User: The target is a TetR-family regulatory protein from Veillonella. Its site is a mostly helical patch of hydrophobic residues bordered by acidic ones.

Target sequence: MARSSNKIVSQRPEEIMDACEILYRTKSFNEVNLKDIGEITSISRSSIYNYFKTKEEIFLSLLTREYKVWVVELREINEQPSLLADTYVKKLAKSLSNHELLLRIQCTNLYEIEEHSRLEFLVAFKDVFKEAMICIDAGLAKFFPELTDEKRADFGYAFFPFIYGVYPYVNPSTKQKLAMDTANIHYRTISVEQIIYASIYPLLVGLLKT

Starting minibinder: SEKKHFFFEQMKALIKSTDPEEQEEITQIMIKHIRENSGNEELRRFFGRVPRKLGKLIPEEIFERLMKAVRER

How do they meet?

Expert: Binder helices 1 and 3 cover target I22 and I40, while polar side chains reach the acidic border. All structures and outcomes here are predictions, with no affinity measurements behind them. Each design is compared with the template, the best binder so far.

User: Binder K4 touches target S42, F8 nestles among target E15, D18, A19, I22, I40 and T41, and V50 meets target I40. What happens with K4E, F8Y and V50F?

Expert: The calculation strongly disfavors them, finding no reliable binding arrangement. Larger rings may crowd the interface, and glutamate may suit the acidic surroundings poorly.

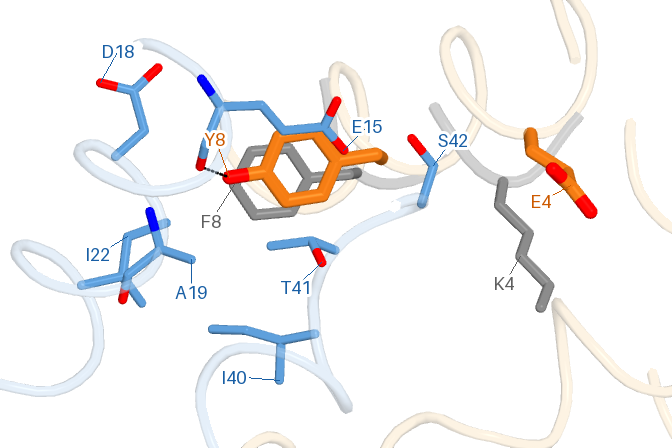
Binder F8Y and K4E near target I22, I40 and S42, with old side chains gray, new ones orange and target residues blue. Dashes in these pictures mark polar contacts in a single prediction; the text goes by what most predictions agree on, which may be fewer bonds.

User: What about H33F and K56P? Binder H33, in helix 2, has no lasting target contact; K56, in helix 3, grazes target T26.

Expert: This design is favored and becomes the template. Both positions contact the target as little as before, though binder H5 now rests against target E15. The contacts single out neither mutation.

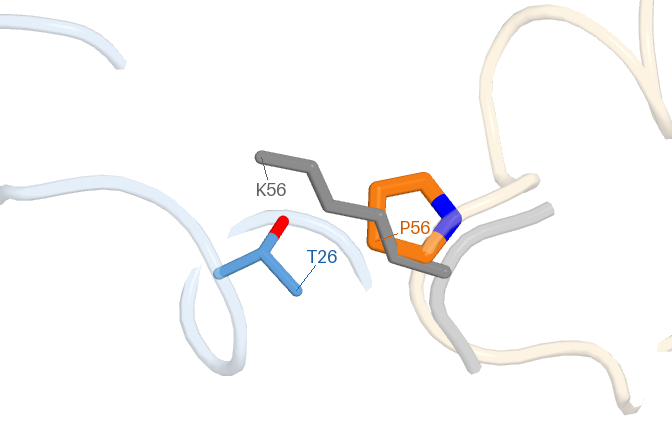
Binder K56P beside target T26.

User: Binder H5 also hydrogen-bonds to target E15, while I31 and R35 in helix 2 lack steady target contacts. How do H5R, I31E and R35K fare?

Expert: They come out about level, so the template stays. Binder R5 forms a salt bridge with target E15 but approaches target R12, so attraction and repulsion may cancel.

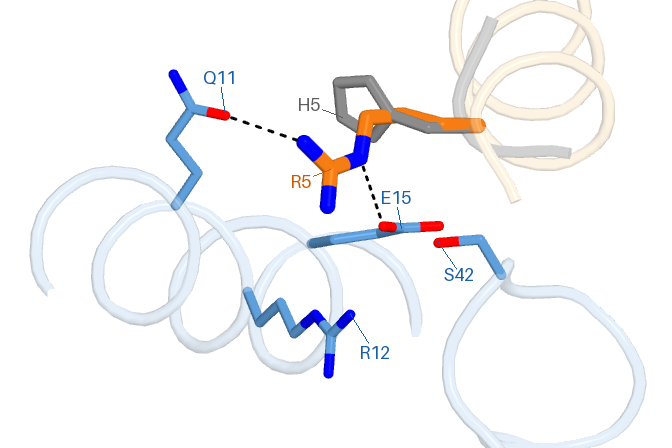
Binder H5R near target R12 and E15.

User: And F8L, K12R and F46E? Alongside central F8, binder K12 lies against target I22 and pairs with target D18, while F46 covers target I40 and T41.

Expert: The combination is heavily disfavored, and its placement is uncertain. Losing two aromatic rings and putting a charge against target I40 probably undermines the hydrophobic packing.

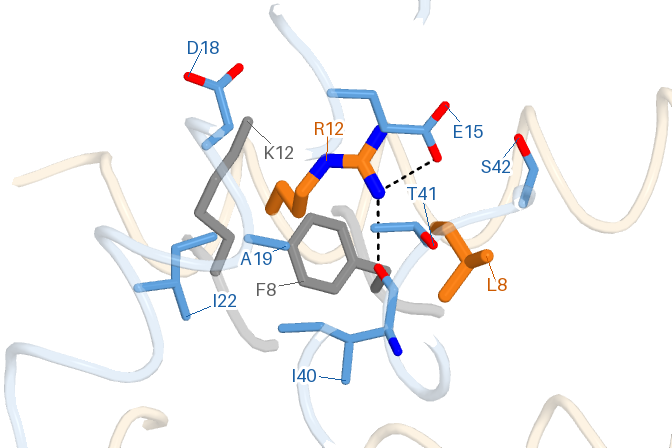
Binder F8L and K12R near target D18, I22 and I40.

User: Suppose the same F8 and K12 change through F8K and K12N, with P56L at the binder's light contact with target T26?

Expert: That is strongly disfavored, with no dependable complex. Lysine would likely bury a charge, while asparagine cannot form the salt bridge to target D18.

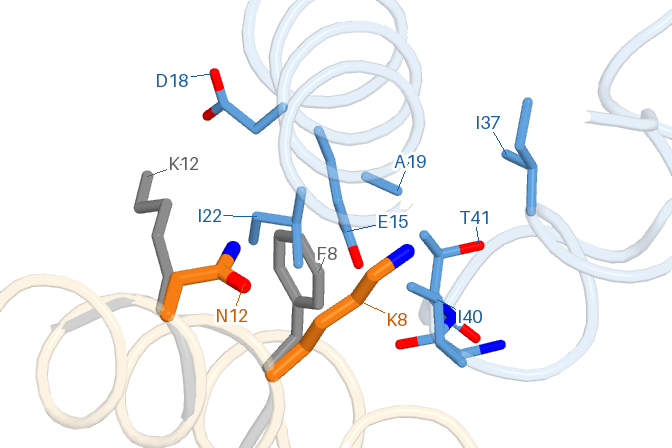
Binder F8K and K12N, overlaid on the template's pose, near target D18, I22 and I40.

User: Binder E9 sits near the like-charged target D18; K16 in helix 1 and E64 in helix 4 have no steady target partners. What do E9M, K16E and E64N do?

Expert: The calculation favors them, and all three carry forward. Binder M9 and N64 make no lasting contact, and E16 brushes target R25. Relief of charge repulsion is a plausible reason, though no design isolates it.

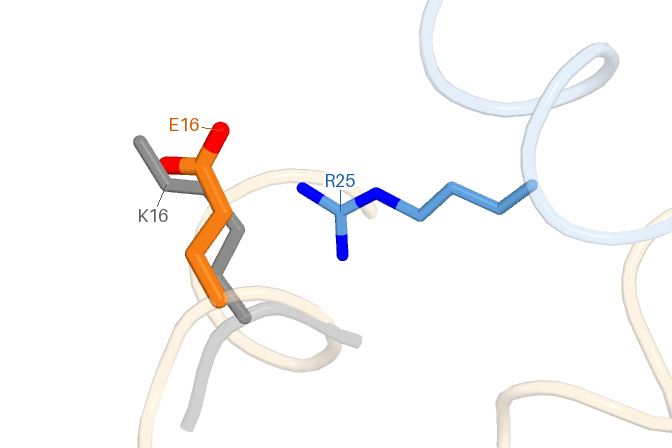
Binder K16E beside target R25.

User: How about K4P, F8Y and P56A? These binder positions currently touch target S42, the central patch and target T26, respectively.

Expert: They are disfavored by a wide margin, without a convincing pose. Proline may disturb helix 1, and tyrosine's hydroxyl may fit the patch poorly, consistent with the earlier F8Y design.

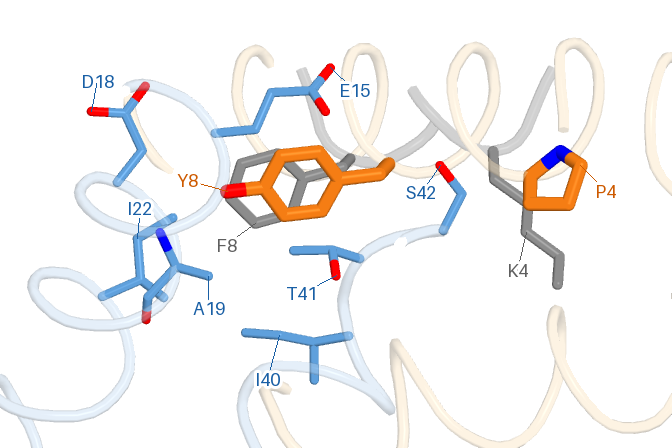
Binder F8Y and K4P near target I22, I40 and S42.

User: Binder I15, in helix 1, skims target I22 and R25, and V50 rests on target I40. What follows from I15D and V50M?

Expert: The pair is strongly disfavored, and the binder cannot be placed reliably. Aspartate beside a hydrophobic surface could be costly, as could a longer side chain at position 50.

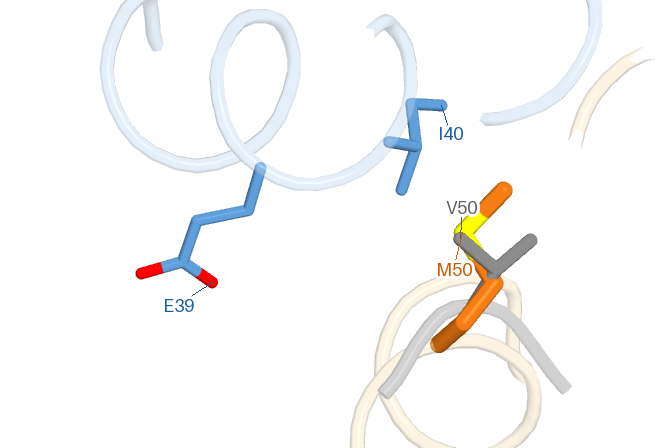
Binder V50M near target E39 and I40.

User: What of S1N, V50I and K53Y? Binder S1, at the chain's tip, grazes target S42. V50 and K53 touch target I40, and K53 forms salt bridges with target D36 and E39.

Expert: The calculation heavily disfavors this design. Binder N1 and I50 keep the old contacts, Y53 hydrogen-bonds to target D36, and R49 gains a salt bridge to target E39. Losing the lysine's bridges may matter, but so may the added bulk.

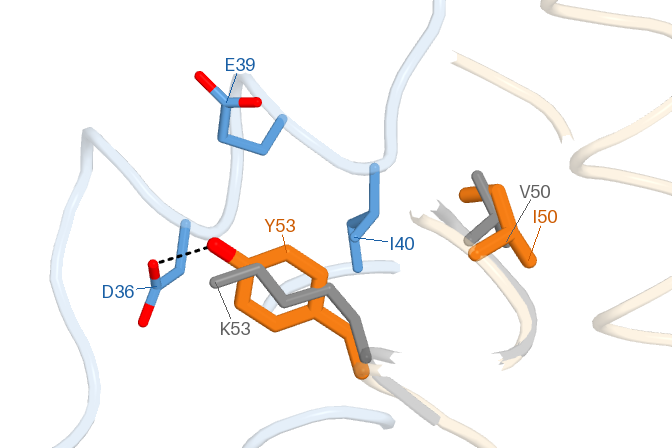
Binder K53Y and V50I near target D36, E39 and I40.

User: Binder E42 and G55 in helix 3 and E60 in helix 4 make no consistent target contact. How do E42D, G55S and E60P compare?

Expert: They are favored, giving a new template. None gains a steady contact, and binder H5 loses one with target Q11, so contacts do not explain the result. An effect on the binder's own fold is possible.

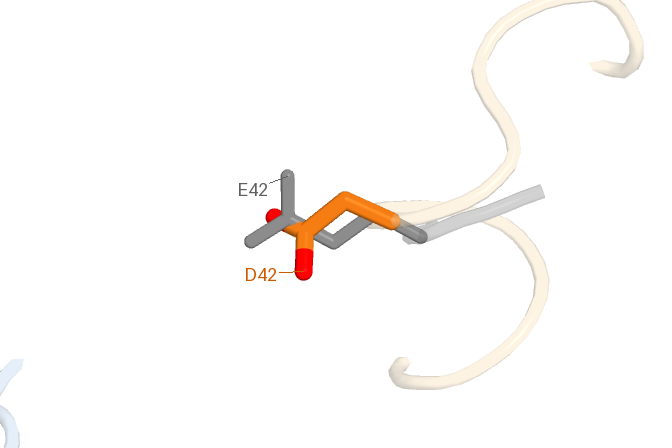
Binder E42D, with no target residue near enough to draw.

User: And K4V with L54V? Binder K4 meets target S42, while L54 spans target I22 and I40.

Expert: This pair is sharply disfavored, leaving no trustworthy pose. Valine may be too short to span both isoleucines, and it is a poorer helix former at either position.

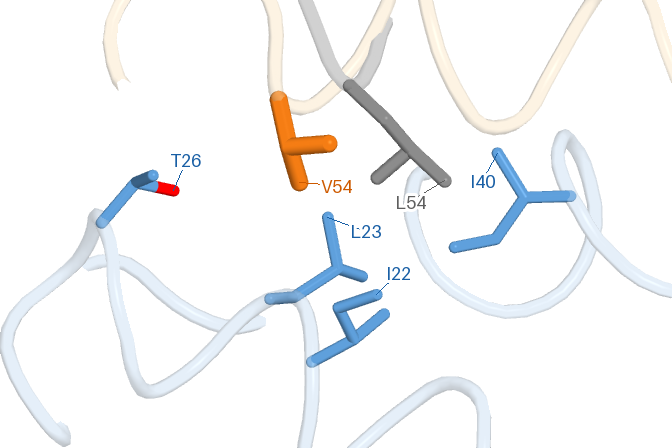
Binder L54V near target I22, L23, T26 and I40.

User: Binder K12 lies against target D18 and I22, F46 against target I40 and T41, and L54 against both isoleucines. What about K12Q, F46M and L54I?

Expert: Together they are strongly disfavored, and the binding arrangement is unresolved. Methionine and isoleucine remain hydrophobic, so shape may matter, although the lost positive charge could also contribute.

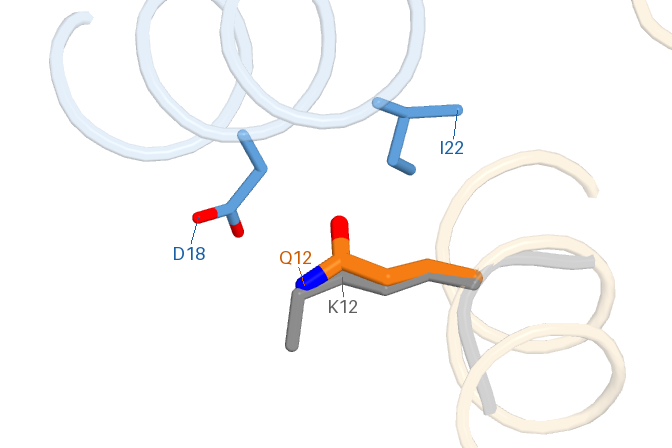
Binder K12Q, overlaid on the template's pose, beside target D18 and I22.

User: What happens with I15V, E16Y and K53H? Binder I15 skims target I22 and R25, E16 brushes that arginine, and K53 bridges target D36 and E39.

Expert: The calculation has no clear preference, so the template is kept. Binder V15 and Y16 both contact target I22 and hydrogen-bond to target R25 and E21 respectively, V15 through its backbone. Binder H53 hydrogen-bonds to target E39, and K12 regains its bridge to target D18. These gains may offset losing K53's salt bridges and L54's contact with target I40.

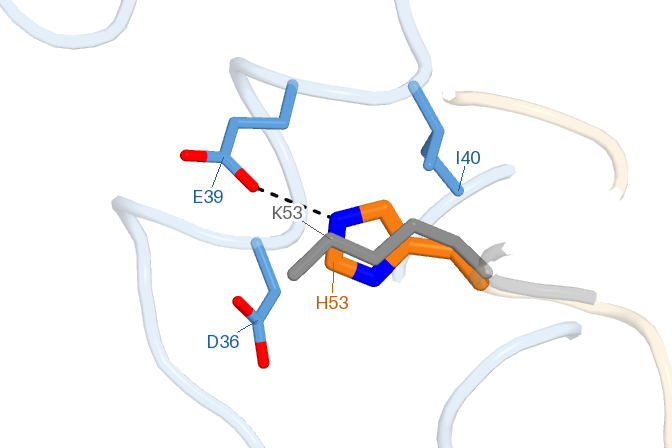
Binder K53H near target D36, E39 and I40.

User: Binder H5 hydrogen-bonds to target E15, and K12 leans on target D18 and I22. How do H5T and K12H fare?

Expert: They are heavily disfavored. Yet binder T5 hydrogen-bonds to target E15 and S42, H12 keeps the packing, and E16 pairs with target R25 while nearing target E21. The contacts offer no clear explanation, though less positive charge near target D18 may hurt.

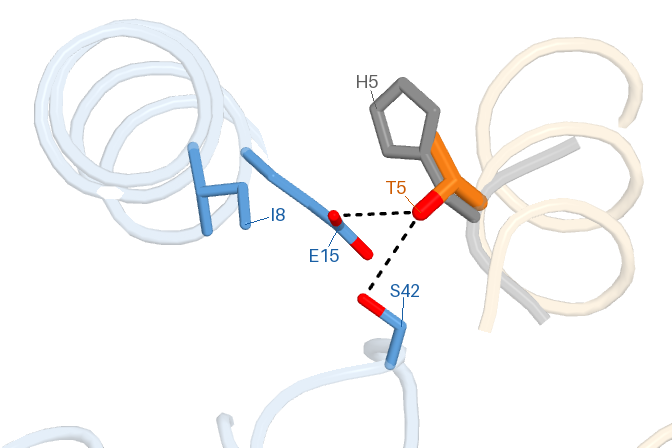
Binder H5T near target I8, E15 and S42.

User: And F8W, I15L and R49E? Binder F8 fills the central patch, I15 skims its edge, and R49 hydrogen-bonds to the backbone of target E39.

Expert: The calculation strongly disfavors them. Binder W8 loses target T41, L15 rests on target I22, and E49 puts negative charge beside target E39. Repulsion and an oversized ring are both plausible causes.

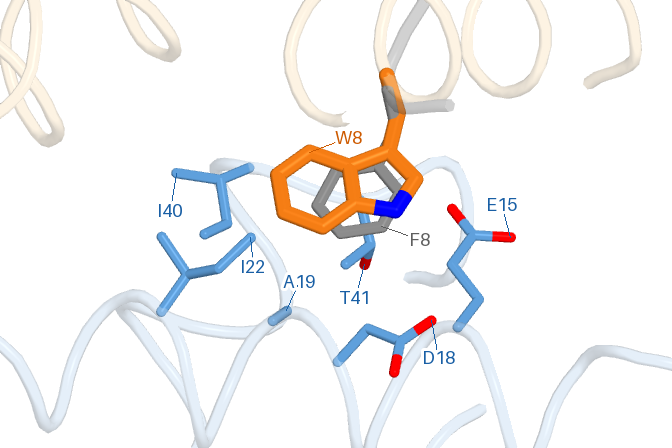
Binder F8W near target A19, I22, I40 and T41.

User: What about H5N, F46Y and L54N? Binder H5 engages target E15, F46 covers target I40 and T41, and L54 touches target I22 and I40.

Expert: This design is greatly disfavored, with no credible docking. Polar groups at positions 46 and 54 probably suit the hydrophobic patch poorly, though H5N may contribute.

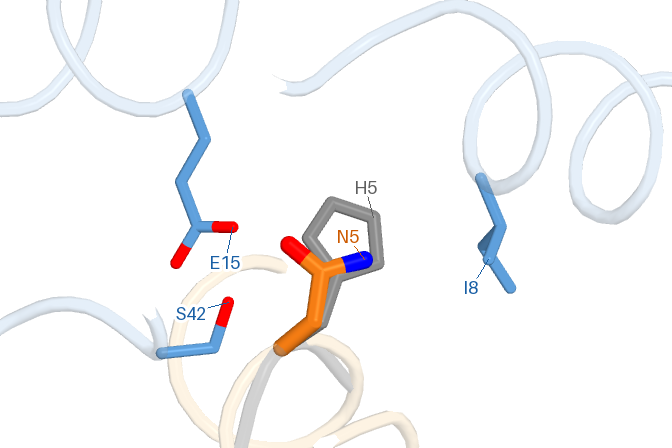
Binder H5N, overlaid on the template's pose, near target I8, E15 and S42.

User: Which design is best overall?

Expert: The template carrying E9M, K16E, H33F, E42D, G55S, K56P, E60P and E64N. It is strongly favored over the start, and its interface is predicted with confidence.

Final sequence: SEKKHFFFMQMKALIESTDPEEQEEITQIMIKFIRENSGNEDLRRFFGRVPRKLSPLIPPEIFNRLMKAVRER

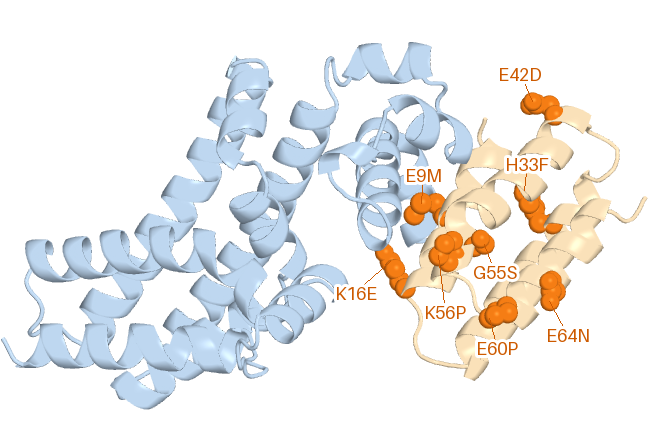
The final complex, with the target pale blue, the binder pale orange and mutated side chains as orange spheres.

User: What does this target want from a binder?

Expert: The predictions favor keeping binder F8, F46, V50 and L54 as a hydrophobic cluster over target I22 and I40, flanked by L57 at target R25 and T26 and K4 at target S42. Along the acidic border they favor hydrogen-bond donors and positive charges: binder H5 at target E15, K12 at target D18, R49 at target E39, and K53 at target D36 and E39. Binder R5 and H53 are each tolerated in one combination.

Every design altering binder position 8, 12, 46, 50 or 54 is strongly disfavored, although grouped mutations prevent assigning individual blame. The gains come from changes at or beyond the interface's edge. The predictions therefore favor refining that periphery, while avoiding resized or polar side chains in the cluster and negative charges facing the target's acids.